# Editing a minibinder against a Knr4/Smi1-like protein

A phenylalanine in a loop crowded with aspartates is the most distinctive residue of this site, an aromatic ring amid negative charge. It belongs to the target, a Knr4/Smi1-like domain-containing protein from Planctomycetia.

Target sequence: MSVESFLTHVKAPSPMFHCYECGDRSESLALIAPLSHTLGPPADLTAIQLLQEYLGPQADAFVDLYSEHDGFTLYRDRQGDAEGLRFFPVEQWERLTQSMKESFSAMGFEPEEWPEAAVDSLAFGEIPHSGNFLTVKISGSKRGQVFYADHDDFTEEAFAKSLSEFLARIVEDPAQFLYDAGCYTRYSDGSTSAQWIPKQFEAR

Starting minibinder, 74 residues: MISSKGLPDRQYRKKVIAEILAEAKRLIEEEGATEEEAKEFVLEFLEEKALPEHREAIQRTAFLHVKVIARKAQ

Folding the sequences together gives this model.
């Protein structure tokens, strides 16, 4: 899967999604929402140099993507006020990483107790207001691998072995990706306890 | 046994972890269980209720959270 193919996907007209409350699978209660993307401007030379410094030989896919868009937001539901998946400009990655670390500390975890996703990595994305982050390894044998730092699920496995594989997961099944990431929430009564499960609208 | 029907692996693990930690927290805070006693509960719960392919990953997260719960309850 190429960065070019991913960009073709996100620049296409946004599909409509059915959003079901997690505990209620009835389609009669479904909301139909267009989920849209916002793409940032191209990275400047400084940002591209940072990518190369962080990722070395593993930077190519990041450079390809960020040369087009330095930061972007995916699958935002402006009708339902869901903020989607946010990816940050490269110059903000170190600040975002510090926010992730402060979040784990505030929850009571010592640094040696933090998940593998937070070790030798930089956060480059988040699910807004969730305390969950997307990180990329910047050293060691896992350099360039993408991790999901979930404060409720401390797995050791990479979410994807490369940015290209990560983007492929999104393109192949966006609804399943959003569900797995837990990134879509819709209030049914002003509460955040329910999680809506996006399902792509099936026109037929 | 807790079913994974329709859930991605991550969401299944989080569902099971939430059930484990609700009871482990009660054992520590209300019944005076030690960290080690709560960890024994976690292992028993996993063997009885969790799908085998997820047990190791769930145990890792659950043990870390139990440690923090016990630390705060002292």

All structures here were modelled, and every effect on binding was computed from them rather than measured. Each design was compared with the working design, meaning the best one so far.

## 1. Arg10Ser

Arg10Ser, in the binder's first helix, gave a far poorer predicted binder than the starting sequence. The arginine had rested against target Tyr148 and Phe159 while forming salt bridges to Asp150 and Asp153. Serine only grazed Asp153 and Asp180, probably lacking the reach and charge for this aromatic, acidic patch.

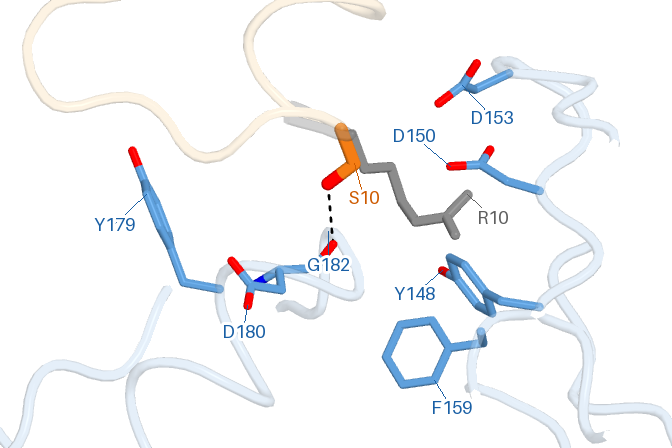
Arg10Ser near target Tyr148, Asp150, Asp153 and Phe159, with the old side chain gray, the new one orange and target residues blue. Only one of the repeated predictions is pictured each time, with dashes for its possible hydrogen bonds; the description keeps to bonds found in a majority of the models.

## 2. Pro8Gln

Predicted affinity was much lower with Pro8Gln, in the loop before helix 1. Proline had sat against target Tyr179 and Asp180, whereas glutamine found no lasting partner. Binder Ile2 and Leu7 gained contacts, but Arg10 lost its salt bridge to target Asp153. The rigid ring may have helped position both loop and helix.

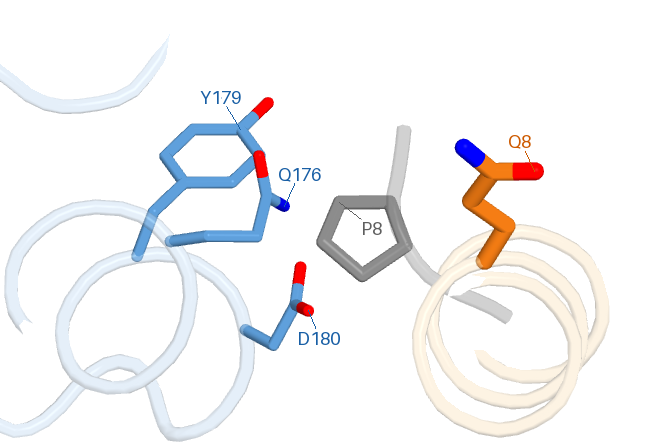
Pro8Gln beside target Gln176, Tyr179 and Asp180.

## 3. Arg71Lys

Arg71Lys, in helix 3, made the design less likely to bind, by the model. Arginine had hydrogen-bonded to the backbone of target Gly108 and paired with Glu110 and Glu113. Lysine kept the charge but only brushed Glu110, suggesting that arginine's length and branched hydrogen-bonding tip mattered.

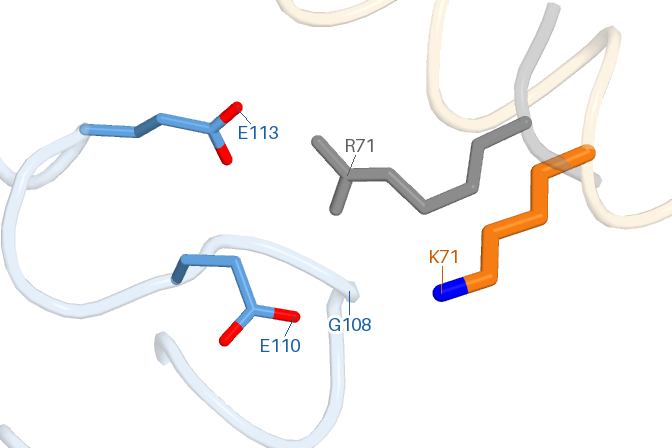
Arg71Lys with target Gly108, Glu110 and Glu113.

## 4. Thr61Tyr

Thr61Tyr, also in helix 3, produced a poorer predicted binder. Threonine's hydrogen bond to the backbone of target Phe154 gave way to one from tyrosine to the His151 backbone, with the ring against Asp152 and Phe154. Binder Gln11, His65 and Lys72 lost hydrogen bonds to the target backbone, although Arg10 gained one. The bulky ring may have disturbed more than it added.

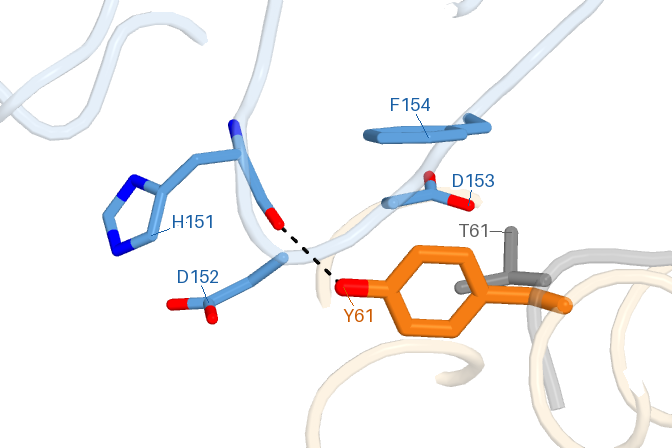
Thr61Tyr beside the target loop from His151 to Phe154.

## 5. Lys14Gln

With Lys14Gln in helix 1, the design was far less likely to bind, by the model. Lysine had lain against target Asp150, Asp152 and Asp153, making a salt bridge to Asp150. The variant could not be placed reliably on the target, so its contacts are unknown, but losing a positive charge among aspartates is a plausible cause.

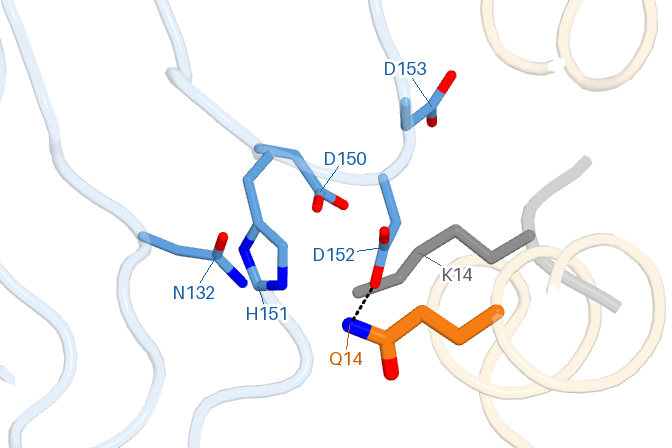
Lys14Gln with target Asp150, Asp152 and Asp153.

## 6. Arg10Met and Lys14Leu

Together, Arg10Met and Lys14Leu sharply lowered predicted affinity. Again, no trustworthy binding arrangement emerged. Hydrophobic side chains cannot replace the salt bridges to target Asp150 and Asp153, which may explain the loss, though neither edit was tested alone.

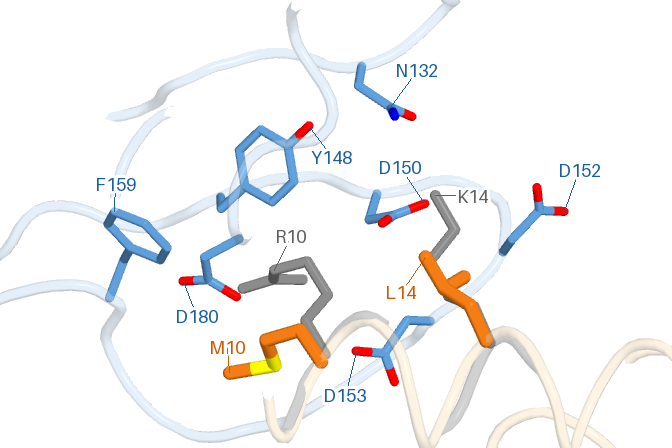
Arg10Met and Lys14Leu, overlaid on the earlier design's pose, near target Tyr148, Asp150, Asp153 and Phe159.

## 7. Leu7Met and Pro8Ile

The loop edits Leu7Met and Pro8Ile made a much poorer predicted binder. Leucine had only skimmed target Tyr179, while methionine settled against Phe159, Phe177 and Asp180. Isoleucine, however, gave up proline's close fit against Tyr179 and Asp180. As in design 2, extra contact at position 7 accompanied a loss at position 8, hinting that proline mattered more.

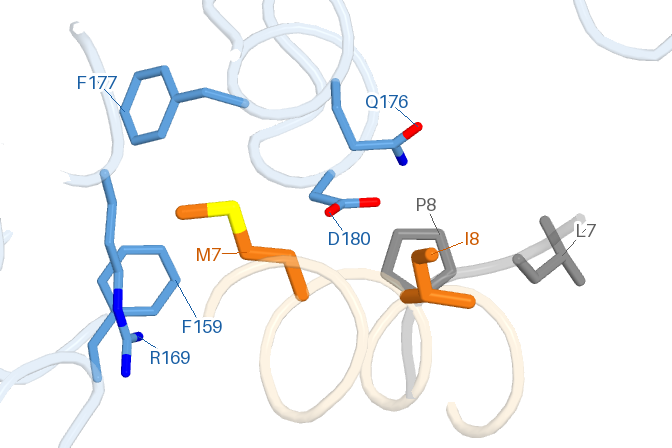
Leu7Met and Pro8Ile, with the old binder overlaid on the new pose, near target Phe159, Phe177 and Asp180.

## 8. Arg13Ala

Predicted affinity fell steeply with Arg13Ala, in helix 1. Arginine had leaned on target Asp153 and formed a salt bridge with it, while alanine made no consistent contact. Binder Pro8 and Gln11 also lost contacts with target Asp180, so the arginine may have steadied this whole end of the interface.

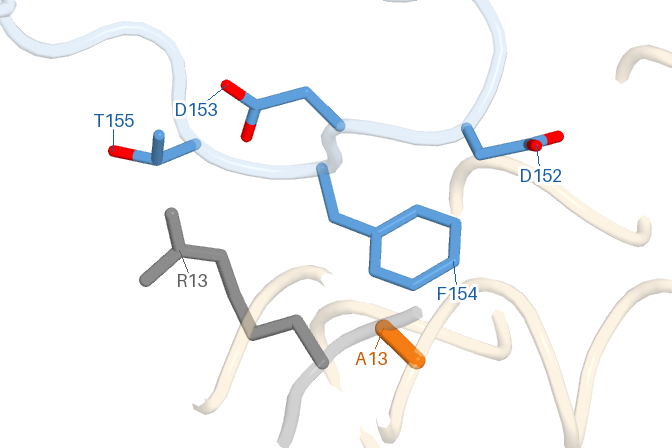
Arg13Ala beside target Asp152, Asp153, Phe154 and Thr155.

## 9. Glu56Pro and His65Phe

Glu56Pro and His65Phe, both in helix 3, gave a better predicted binder. Position 56 had no stable target contact before or after. Histidine had touched target Phe109 and hydrogen-bonded to the His151 backbone; phenylalanine gave up that bond and nestled among Met107, Phe109 and Phe154.

Elsewhere, binder Ile17 reached target Asp153, binder Arg10 traded a salt bridge with Asp153 for one with Asp180, and binder Lys67 lost its packing against Glu113. Filling the hydrophobic patch is the likeliest explanation, but a contribution from proline cannot be excluded. This became the first replacement for the starting sequence as the working design.

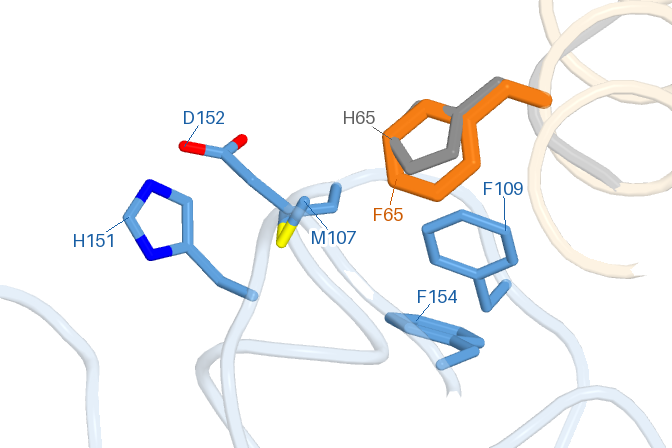
His65Phe among target Met107, Phe109, His151 and Phe154.

## 10. Gln11Pro and Pro56Ala

Gln11Pro with Pro56Ala was less likely to bind, by the model, than the new working design. Glutamine, in helix 1, had hydrogen-bonded to the backbone of target Tyr179 and Asp180. Proline, which cannot donate such bonds, merely rested on Tyr179, and binder Pro8 lost its packing too. Position 56 still made no steady contact, so Gln11Pro is the likelier cause, though it was not isolated.

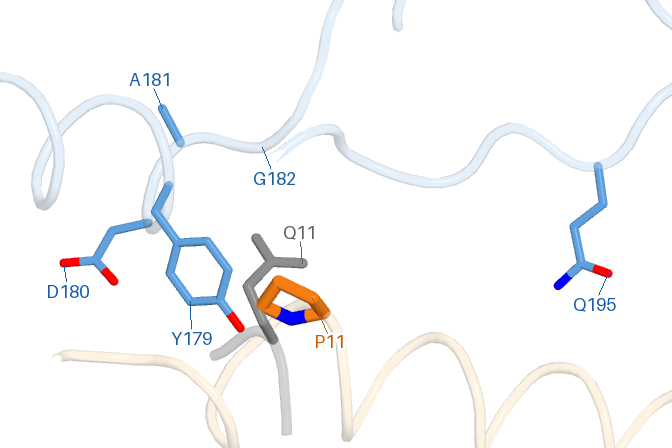
Gln11Pro near target Tyr179, Asp180 and Ala181.

## 11. Arg10Lys

Arg10Lys left predicted affinity far lower. Lysine kept contact with target Tyr148 and formed salt bridges to Asp150 and Asp153 in place of Asp180, but lost Phe159. Binder Pro8 and Gln11 lost contacts with target Asp180 as well. Charge alone was apparently insufficient, perhaps because arginine's longer reach and flat tip suit the aromatic rings.

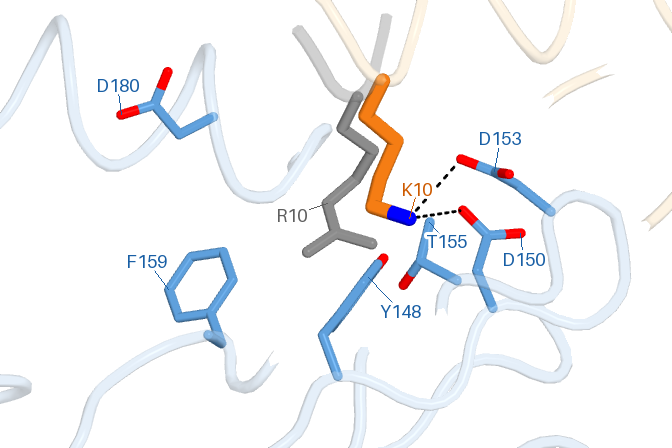
Arg10Lys with target Tyr148, Asp150, Asp153, Phe159 and Asp180.

## 12. Arg60His

Arg60His, in helix 3, raised predicted affinity. Arginine had formed a salt bridge with target Glu156. Histidine stayed against Glu156 without that bridge and also met Phe154, while binder Lys67 regained its packing against target Glu113. Contact with the aromatic ring may have been worth more than the charge pair. The edit joined the working design.

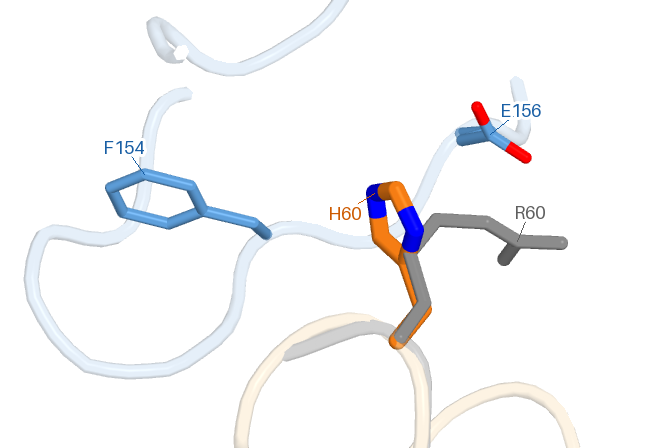
Arg60His beside target Phe154 and Glu156.

## 13. Lys14Arg and Leu64His

Combining Lys14Arg and Leu64His yielded a far poorer predicted binder. Arginine kept the salt bridge to target Asp150 and added one to Asp152, but no longer lay against Asp150 or Asp153. In helix 3, histidine retained leucine's contacts with target Glu113 and Phe154 and added a hydrogen bond to the Glu113 backbone. These contacts do not explain so large a drop, and either edit could be responsible.

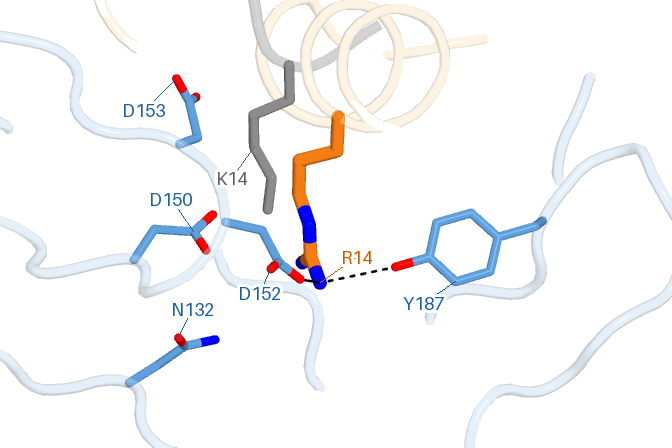
Lys14Arg near target Asp150, Asp152 and Asp153.

## 14. Leu7Asp and Arg10Ser

By the model, Leu7Asp with Arg10Ser was much less likely to bind. Aspartate lost leucine's faint contacts with target Arg25 and Tyr179. Serine again gave up Tyr148, Phe159 and the salt bridge to Asp150. Arg10Ser had been very costly alone in design 1, so it could account for this result, leaving the effect of Leu7Asp uncertain.

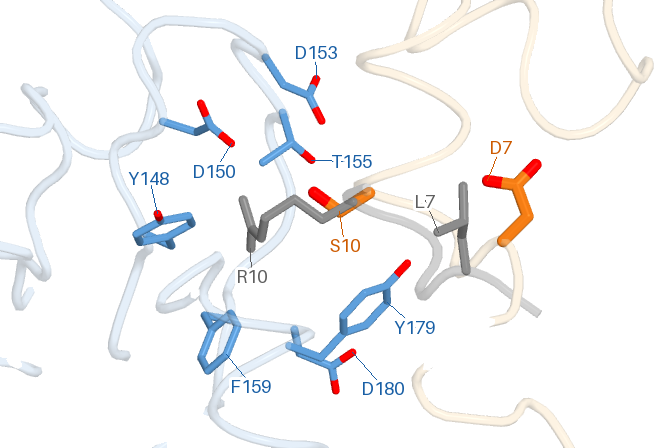
Arg10Ser and Leu7Asp with target Tyr148, Asp150, Phe159 and Tyr179.

## 15. His60Lys and Phe65His

Predicted affinity was much lower after His60Lys and Phe65His. Lysine restored a salt bridge to target Glu156, and histidine recovered its hydrogen bond to the His151 backbone. Both positions lost contact with target Phe154, however, and position 65 also lost Met107. Read alongside designs 9 and 12, this suggests that packing around Phe154 outweighed those polar interactions.

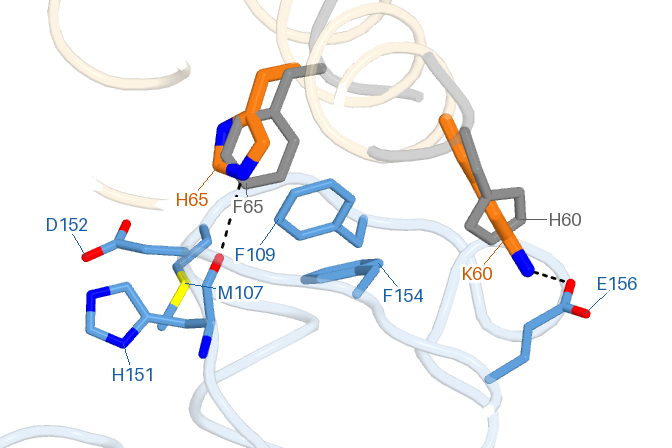
Phe65His and His60Lys near target Met107, Phe109, His151, Phe154 and Glu156.

## The resulting design

Design 12 was the best overall, carrying Glu56Pro, Arg60His and His65Phe. It was a far better predicted binder than the start, and its interface was modelled with confidence.

Final sequence: MISSKGLPDRQYRKKVIAEILAEAKRLIEEEGATEEEAKEFVLEFLEEKALPEHRPAIQHTAFLFVKVIARKAQ

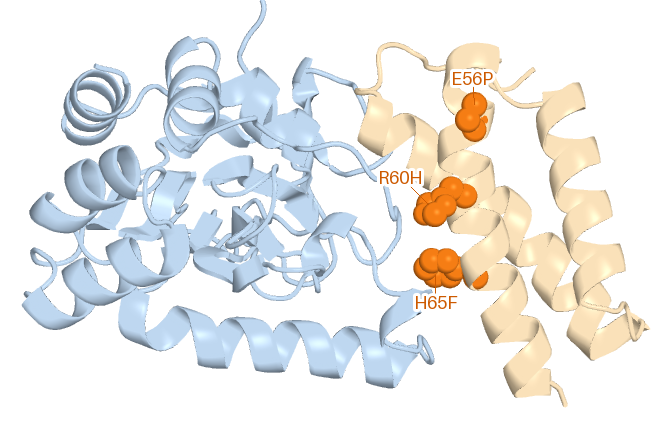
The whole final complex, with the target pale blue, the binder pale orange and side chains that differ from the start as orange spheres.

## What this target wants from a binder

The predictions favored positive side chains on binder helix 1, facing target Asp150, Asp152 and Asp153. That meant Arg13, Lys14 and specifically arginine at position 10, which also reached target Tyr148 and Phe159. Nearby, they favored keeping the binder's rigid Pro8 and probably Gln11.

On helix 3, they favored rings around target Phe154: histidine at binder position 60 and, on evidence from paired edits, phenylalanine at 65. Compact Thr61 and long, charged Arg71 were preferred to the alternatives tried, while the separate roles of Pro56 and Leu64 remained unresolved.

The predictions argued against neutralizing the basic residues of helix 1, substituting lysine at 10 or 71, replacing Pro8, or putting a bulky ring at 61. An added salt bridge or hydrogen bond did not reliably raise predicted affinity, particularly when existing packing was lost.